# Designing a minibinder against a Clostridiaceae nucleotidyltransferase domain protein

The target is a nucleotidyltransferase domain-containing protein from Clostridiaceae.

Target sequence: MFQKPELEQIIRQIIEKYNPQDIYVFGSYAKGVVHRYSDIDLCLIVDVQNKRAFKRRLHLEIDYDVDLDIVVYTPEQWQKYNDDPARFANIIDREGESLIGRFH

Starting binder sequence: DEEKLDLFEEDVRFLFENFRVMKNELRNDNGAKKAILDKLKEMKKNSDDKERKKILKKLIILFSNNSSLDEIEKELIELKKALKKLMKQ

Folding the sequences together gives this model.
Amino acid sequence: MFQKPELEQIIRQIIEKYNPQDIYVFGSYAKGVVHRYSDIDLCLIVDVQNKRAFKRRLHLEIDYDVDLDIVVYTPEQWQKYNDDPARFANIIDREGESLIGRFH
Amino acid sequence: DEEKLDLFEEDVRFLFENFRVMKNELRNDNGAKKAILDKLKEMKKNSDDKERKKILKKLIILFSNNSSLDEIEKELIELKKALKKLMKQ
Repeated sequence: MFQKPELEQIIRQIIEKYNPQDIYVFGSYAKGVVHRYSDIDLCLIVDVQNKRAFKRRLHLEIDYDVDLDIVVYTPEQWQKYNDDPARFANIIDREGESLIGRFH
Repeated sequence: DEEKLDLFEEDVRFLFENFRVMKNELRNDNGAKKAILDKLKEMKKNSDDKERKKILKKLIILFSNNSSLDEIEKELIELKKALKKLMKQ
């Protein structure tokens, strides 16, 4: 089942700690096919030099009690790839939902 | 080579998402199959890892032979395992 309050809690923590340019939800939650053990899939657009180190830090610092999958692009990478149909960023742009505006 | 690892992860995610679309569509879906095949060939051409090339070659053959979705998924999982091995540091 889709659990919007837990998503909102996770998003608020991410905004507070990292101030990303944008956040997309994608995967099962974005498509409304959330049933049994759905992960929360988030894409963060954030200016970091080492994506893997950032993701490890995020999983240690963010308080969550669900399976959380994080994909990261820098703003430069997002601008370059979000309209390229051969890139995963394009799938997120077409099928995901930008959430940053909902939390202002 | 952090950039190469990031690209490999993206490509694996691209493959799995298009495979999910292909599995869940009941009608003929040439778009997702073509996207998968094009990506697999690109990955094989650009990879210098011998084990990864072997997995990619097998995947291309499985798709070309219209093999069962279960066979294809098992080999996609091998590609994901190769990615996870690299991500361990």

Every structure and binding outcome described here is a computational prediction, not a measurement.

## Binder helix 1 and its neighbors

The first candidate carries R20Y, and it is predicted to bind the target about as well as the starting design. Binder Arg20, on helix 1, lies against target Lys31, pairing like charges. Tyrosine removes that pairing but finds no lasting contact of its own, so the loss and the relief may cancel. The starting design remains the running best.

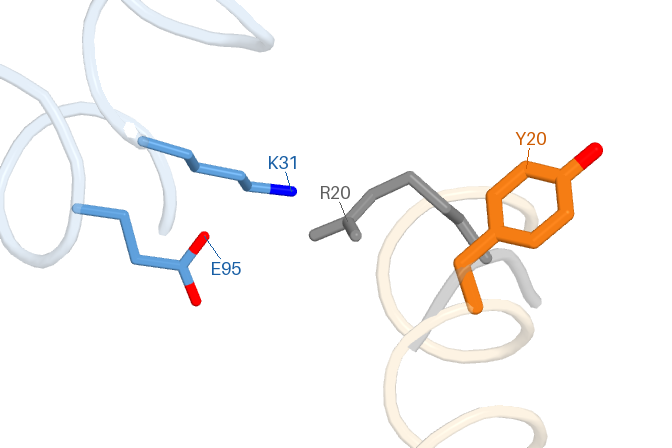
R20Y beside target Lys31 and Glu95, with the old side chain in gray, the new one in orange and target residues in blue. These views use one predicted model apiece and draw its polar contacts as dashes; the text counts only contacts that most of the models share.

Next come D6A and F14I together, a pair I'd call a heavy loser for predicted binding. Binder Asp6 only grazes target Lys51 and Arg52, whereas Phe14 rests against target Ala86, Arg87, Phe88 and Ile91. The variant has no reliable modelled placement. Losing the broad ring is the likelier cause, but the paired swaps cannot be separated.

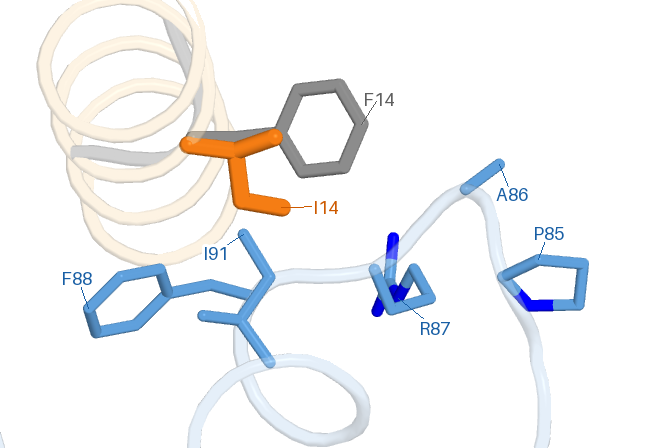
F14I, with the variant laid onto the earlier design's pose, near target Ala86, Arg87, Phe88 and Ile91.

In the R13F variant, the predicted interaction is weakened. Binder Arg13 does two jobs: it forms a salt bridge with target Asp69 and packs against target Val71 and Phe88. Phenylalanine keeps the packing and adds target Phe26, but it meets Asp69 with a nonpolar ring. The extra packing apparently cannot pay for the lost salt bridge.

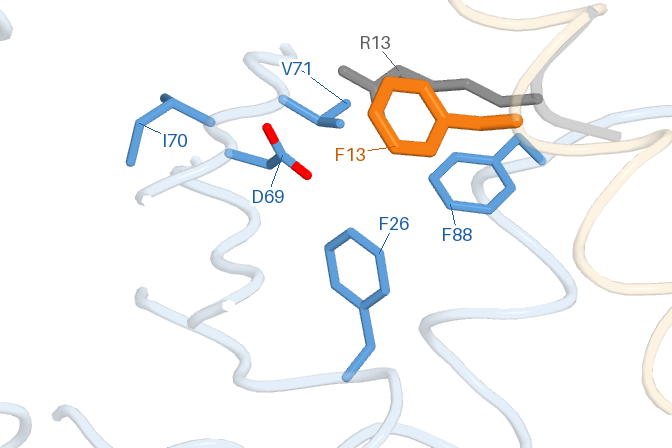
R13F among target Phe26, Asp69, Val71 and Phe88.

The R13Y variant probably binds about as well as the running best, going by the prediction. Tyrosine also covers target Phe26, Val71 and Phe88, and its hydroxyl hydrogen-bonds to Asp69. Elsewhere, binder Glu10 gains a hydrogen bond to target Tyr73, and binder Arg20 shifts from target Lys31 to Gly27. The comparison with phenylalanine suggests that a polar partner for Asp69 matters. A tie is not carried forward, so Arg13 stays.

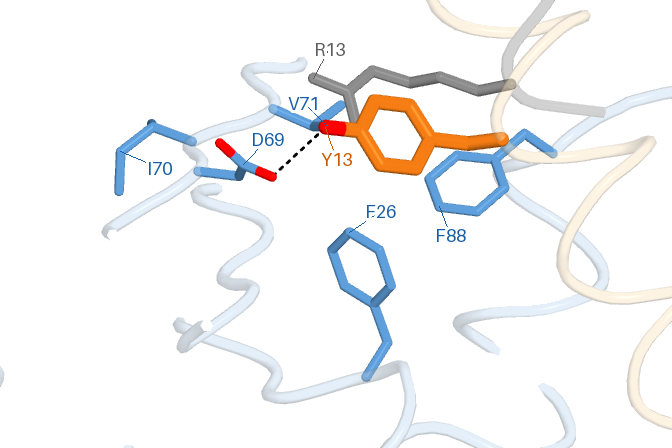
R13Y among target Phe26, Asp69, Val71 and Phe88.

I'd call F14N a major loss for predicted binding. With asparagine in place of the ring that covers target Ala86, Arg87, Phe88 and Ile91, the binder finds no dependable position on the target. This swap comes alone, so it implicates position 14 directly. A short polar amide is presumably a poor substitute for a broad hydrophobic surface.

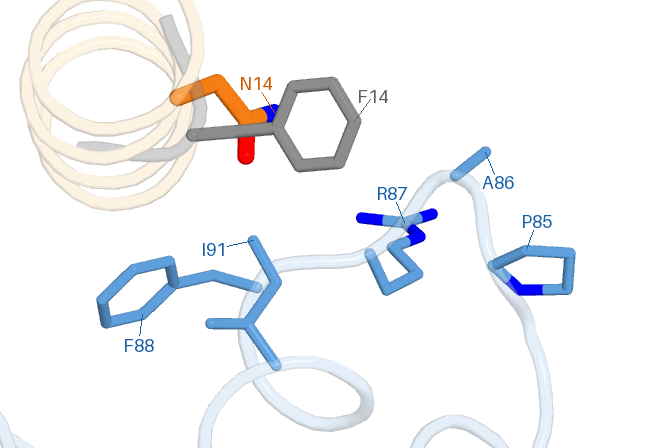
F14N beside target Pro85, Ala86, Arg87, Phe88 and Ile91.

With L7A and K39M, the modelled interaction is weakened. Binder Leu7 only brushes target Arg87, while Lys39, on helix 2, hydrogen-bonds to the backbone of target Ala86. Neither replacement keeps a stable contact, and methionine has no amino group to donate that bond. Binder Glu10 also loses its salt bridge to target Arg87, although Asp6 gains one to target Lys51. Either swap could be responsible.

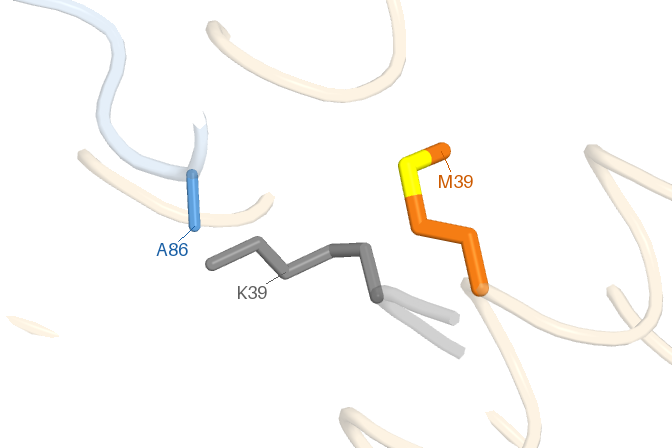
K39M beside target Ala86.

The candidate with L7P and E17K is expected to bind far worse, and it has no trustworthy modelled arrangement. Binder Glu17 forms a salt bridge with target Lys31, packs on Ile91 and sits near the like charge of Glu95. Lysine would reverse both charge relationships. Proline at position 7 could also distort helix 1, since it lacks the backbone NH that a helix relies on, so this result says little about lysine alone.

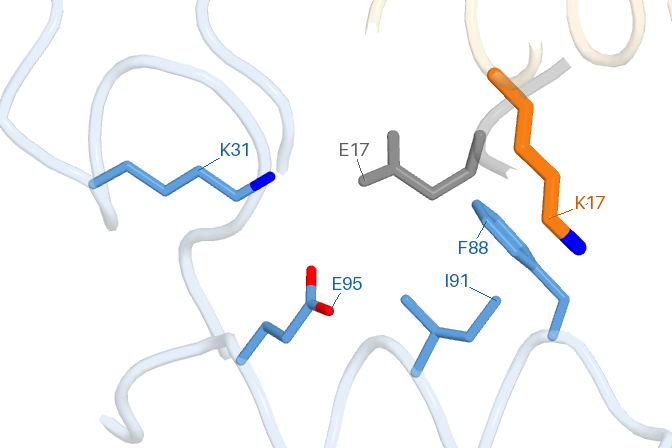
E17K near target Lys31, Phe88, Ile91 and Glu95.

## The target surface from Asp69 and Val71 to Ile91 and Glu95

I'd call R13L a loser by a wide margin in predicted binding. The contacts of binder Arg13 with target Asp69, Val71 and Phe88 give way to a complex too uncertain to interpret. Leucine is hydrophobic and favors helices, but it is shorter than arginine and offers nothing to a carboxylate, which plausibly explains the drop.

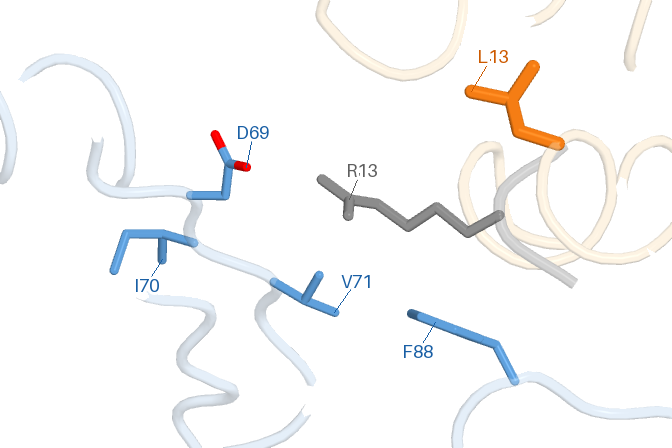
R13L near target Asp69, Ile70, Val71 and Phe88.

In the E17Y variant, the predicted interaction is strengthened. Binder Tyr17 gives up the salt bridge to target Lys31, keeps the packing on Ile91, and both packs against and hydrogen-bonds to Glu95. An acid beside an acid has become a hydrogen-bond donor beside an acceptor, which is the likely source of the gain. It comes even though binder Phe14 loses contact with target Phe88, and binder Arg20 with target Lys31. This candidate becomes the running best, and the following swaps are made on it.

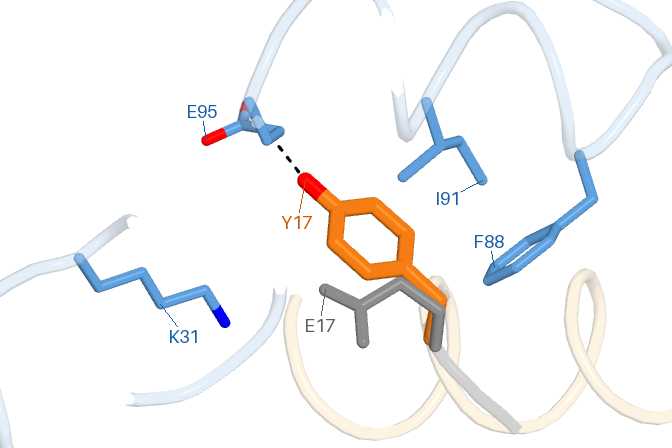
E17Y near target Lys31, Phe88, Ile91 and Glu95.

The F14Q variant is predicted to bind much worse than the new running best. Glutamine touches target Phe88 and Ile91 but gives up Ala86 and Arg87, which binder Phe14 covers. Other contacts loosen too: binder Arg13 leaves target Val71, Tyr17 stops packing on target Glu95, and binder Met87 loses its backbone hydrogen bond to target Arg52. A few new contacts do not make up for this. The ring at position 14 seems to help seat the whole binder.

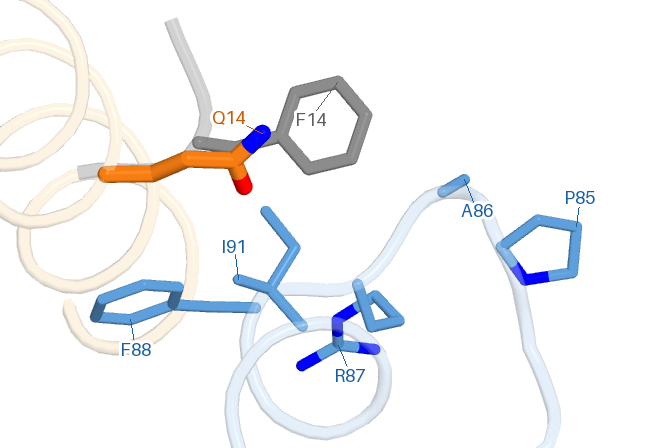
F14Q beside target Ala86, Arg87, Phe88 and Ile91.

I'd count R13N as a loss for computed binding. Binder Asn13 keeps only the contact with target Phe88, losing Asp69 and Val71. The binder gains salt bridges from Asp6 to target Lys51 and from Asp11 to target Arg87, yet still falls behind. Polarity at position 13 is apparently not enough without the length to reach Asp69.

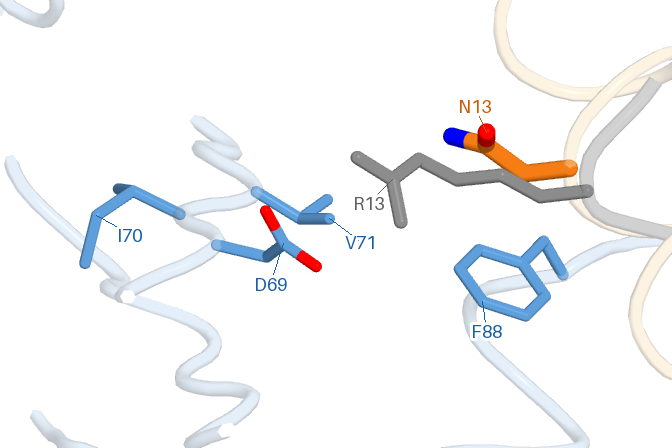
R13N near target Asp69, Val71 and Phe88.

When R13F is made alongside Tyr17, the predicted interaction is greatly weakened. As before, the ring packs on target Phe26, Asp69, Val71 and Phe88 with no salt bridge. This time binder Phe14 also loses target Ala86 and Arg87, and binder Lys39 loses its hydrogen bond to Ala86. That retreat from the target loop may explain why the same swap costs more here.

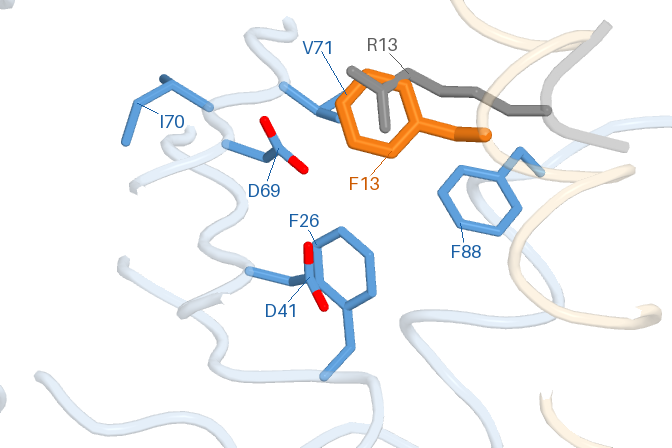
R13F among target Phe26, Asp41, Asp69, Val71 and Phe88.

The R13I variant is expected to bind far worse, and no convincing complex emerges. Like leucine, isoleucine cannot replace the salt bridge from binder Arg13 to target Asp69. Its branching close to the backbone may also make it a poor fit against target Val71 and Phe88.

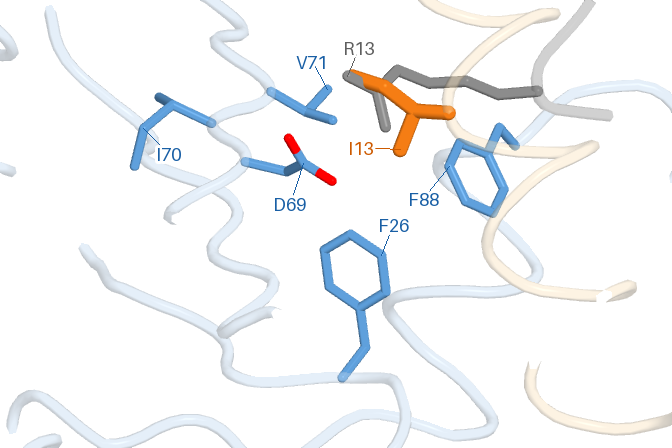
R13I near target Phe26, Asp69, Val71 and Phe88.

Taking R13M and Y17K together, I'd call the pair a severe loss for predicted binding, with the binder's placement left unresolved. Methionine is long but has no charge for target Asp69. Lysine could in principle pair with target Glu95, but it removes the ring from Ile91 and brings a positive charge toward Lys31. Two interface positions change at once, so neither takes the blame alone.

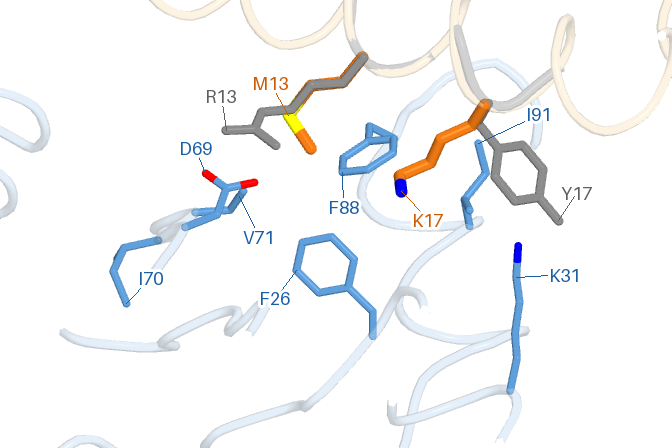
R13M and Y17K, with the variant laid onto the earlier design's pose, near target Lys31, Asp69, Val71, Phe88 and Ile91.

## The target loop at Arg87 and the residues around it

In the variant with D6W and F14D, the modelled interaction is sharply weakened, and no binding geometry can be trusted. Tryptophan adds bulk where binder Asp6 lightly touches target Lys51 and Arg52. Aspartate replaces the ring lying on target Ala86, Arg87 and Ile91, and any attraction to Arg87 fails to rescue this pair. The result fits the other swaps at position 14, though tryptophan may contribute.

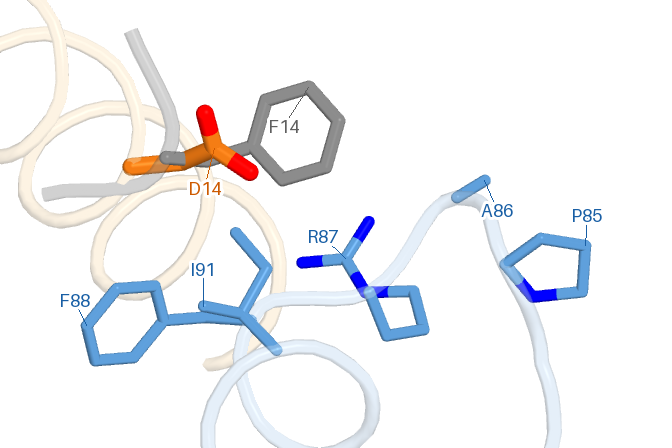
F14D beside target Ala86, Arg87, Phe88 and Ile91.

The candidate with E10D and R27H is predicted to bind better. Binder Glu10 hydrogen-bonds to target Tyr73, forms a salt bridge with Arg87, and packs on Tyr73 and Phe88. Aspartate, one methylene shorter, keeps both polar interactions and trades the packing for a hydrogen bond to the Phe88 backbone. Binder Asp6 now packs and forms a salt bridge with target Lys51, and hydrogen-bonds to target Gln77.

Position 27, in a binder loop, has no lasting target contact as either arginine or histidine. The contacts therefore point toward Asp10, but no candidate isolates it. Both swaps are carried into the new running best.

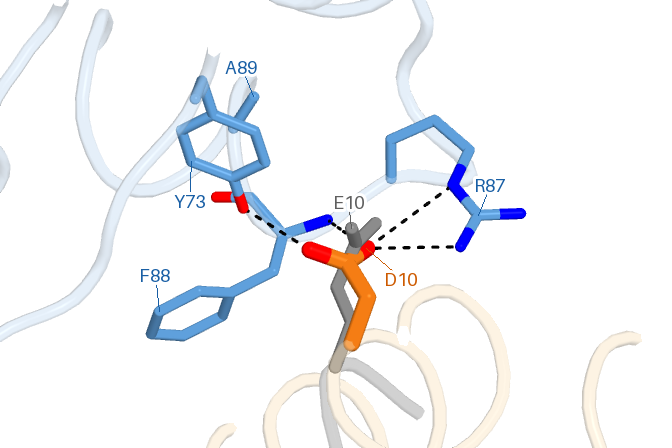
E10D near target Tyr73, Arg87, Phe88 and Ala89.

On this running best, I'd call R13Y a loser for predicted binding. Tyrosine keeps the packing on target Val71 and Phe88, exchanges the Asp69 salt bridge for a hydrogen bond, and removes a like-charge encounter with target Lys55. Unlike in the earlier tie, it does not pack on target Phe26, and binder Asp6 loses its bond to target Gln77. These differences may tip the balance: a swap that is neutral in one design can be costly in another.

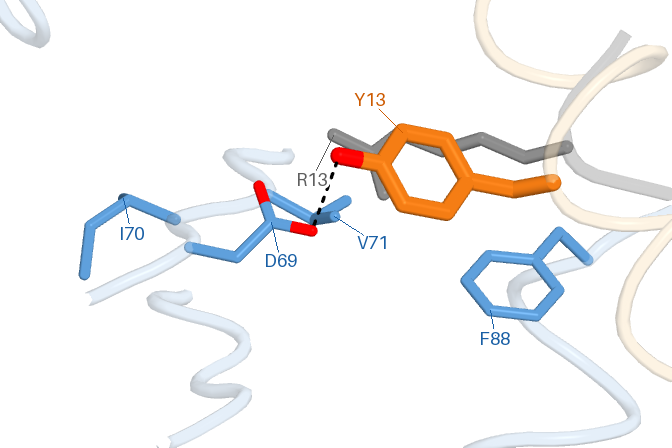
R13Y near target Asp69, Ile70, Val71 and Phe88.

## What this target wants from a binder

The best design overall carries E10D, E17Y and R27H. It is predicted to bind far better than the starting design, with a confidently modelled interface.

Final binder sequence: DEEKLDLFEDDVRFLFYNFRVMKNELHNDNGAKKAILDKLKEMKKNSDDKERKKILKKLIILFSNNSSLDEIEKELIELKKALKKLMKQ

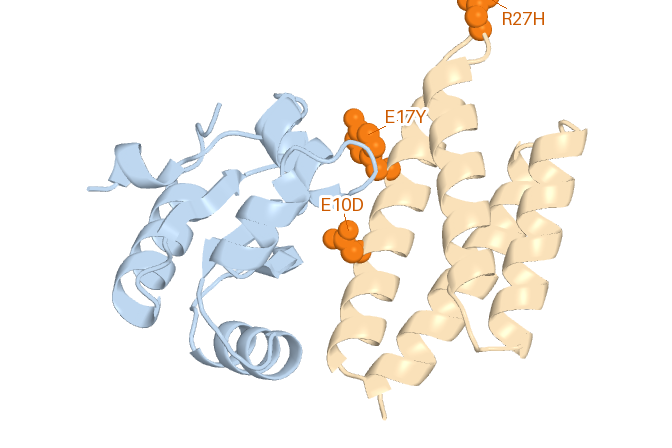
The final complex, with the target in pale blue, the binder in pale orange and the side chains that differ from the start as orange spheres.

The predictions favor an interface carried by binder helix 1, centered on positions 10, 13, 14 and 17. Position 13 does best with arginine, which reaches target Asp69 while packing on Val71 and Phe88. Position 14 favors phenylalanine against target Ala86, Arg87 and Ile91, although no other aromatic residue is tested there. Position 17 prefers tyrosine to glutamate, with a ring for target Ile91 and a hydroxyl for Glu95. Position 10 suits an acid that engages target Tyr73 and Arg87, with aspartate, tested only alongside His27, also reaching the Phe88 backbone.

Around this center, the modelled binder matches acids to the target's basic residues: Glu2 to Arg52, Asp6 to Lys51, Glu9 to Lys55 and Asp11 to Arg87. Binder Leu5 and Met87 rest on target Arg52, and binder Lys39 holds the backbone of target Ala86. Most of these are not varied, so their individual worth is unknown. Binder position 20 accepts tyrosine with little predicted effect.

The predictions argue against short or purely nonpolar side chains at position 13, and against smaller or polar replacements for Phe14. Proline in helix 1, lysine at position 17 and methionine at position 39 also warrant caution, though each appears only with a second swap. Overall, the modelled target favors side chains that cover its hydrophobic surface while giving the nearby charged and backbone groups a polar partner.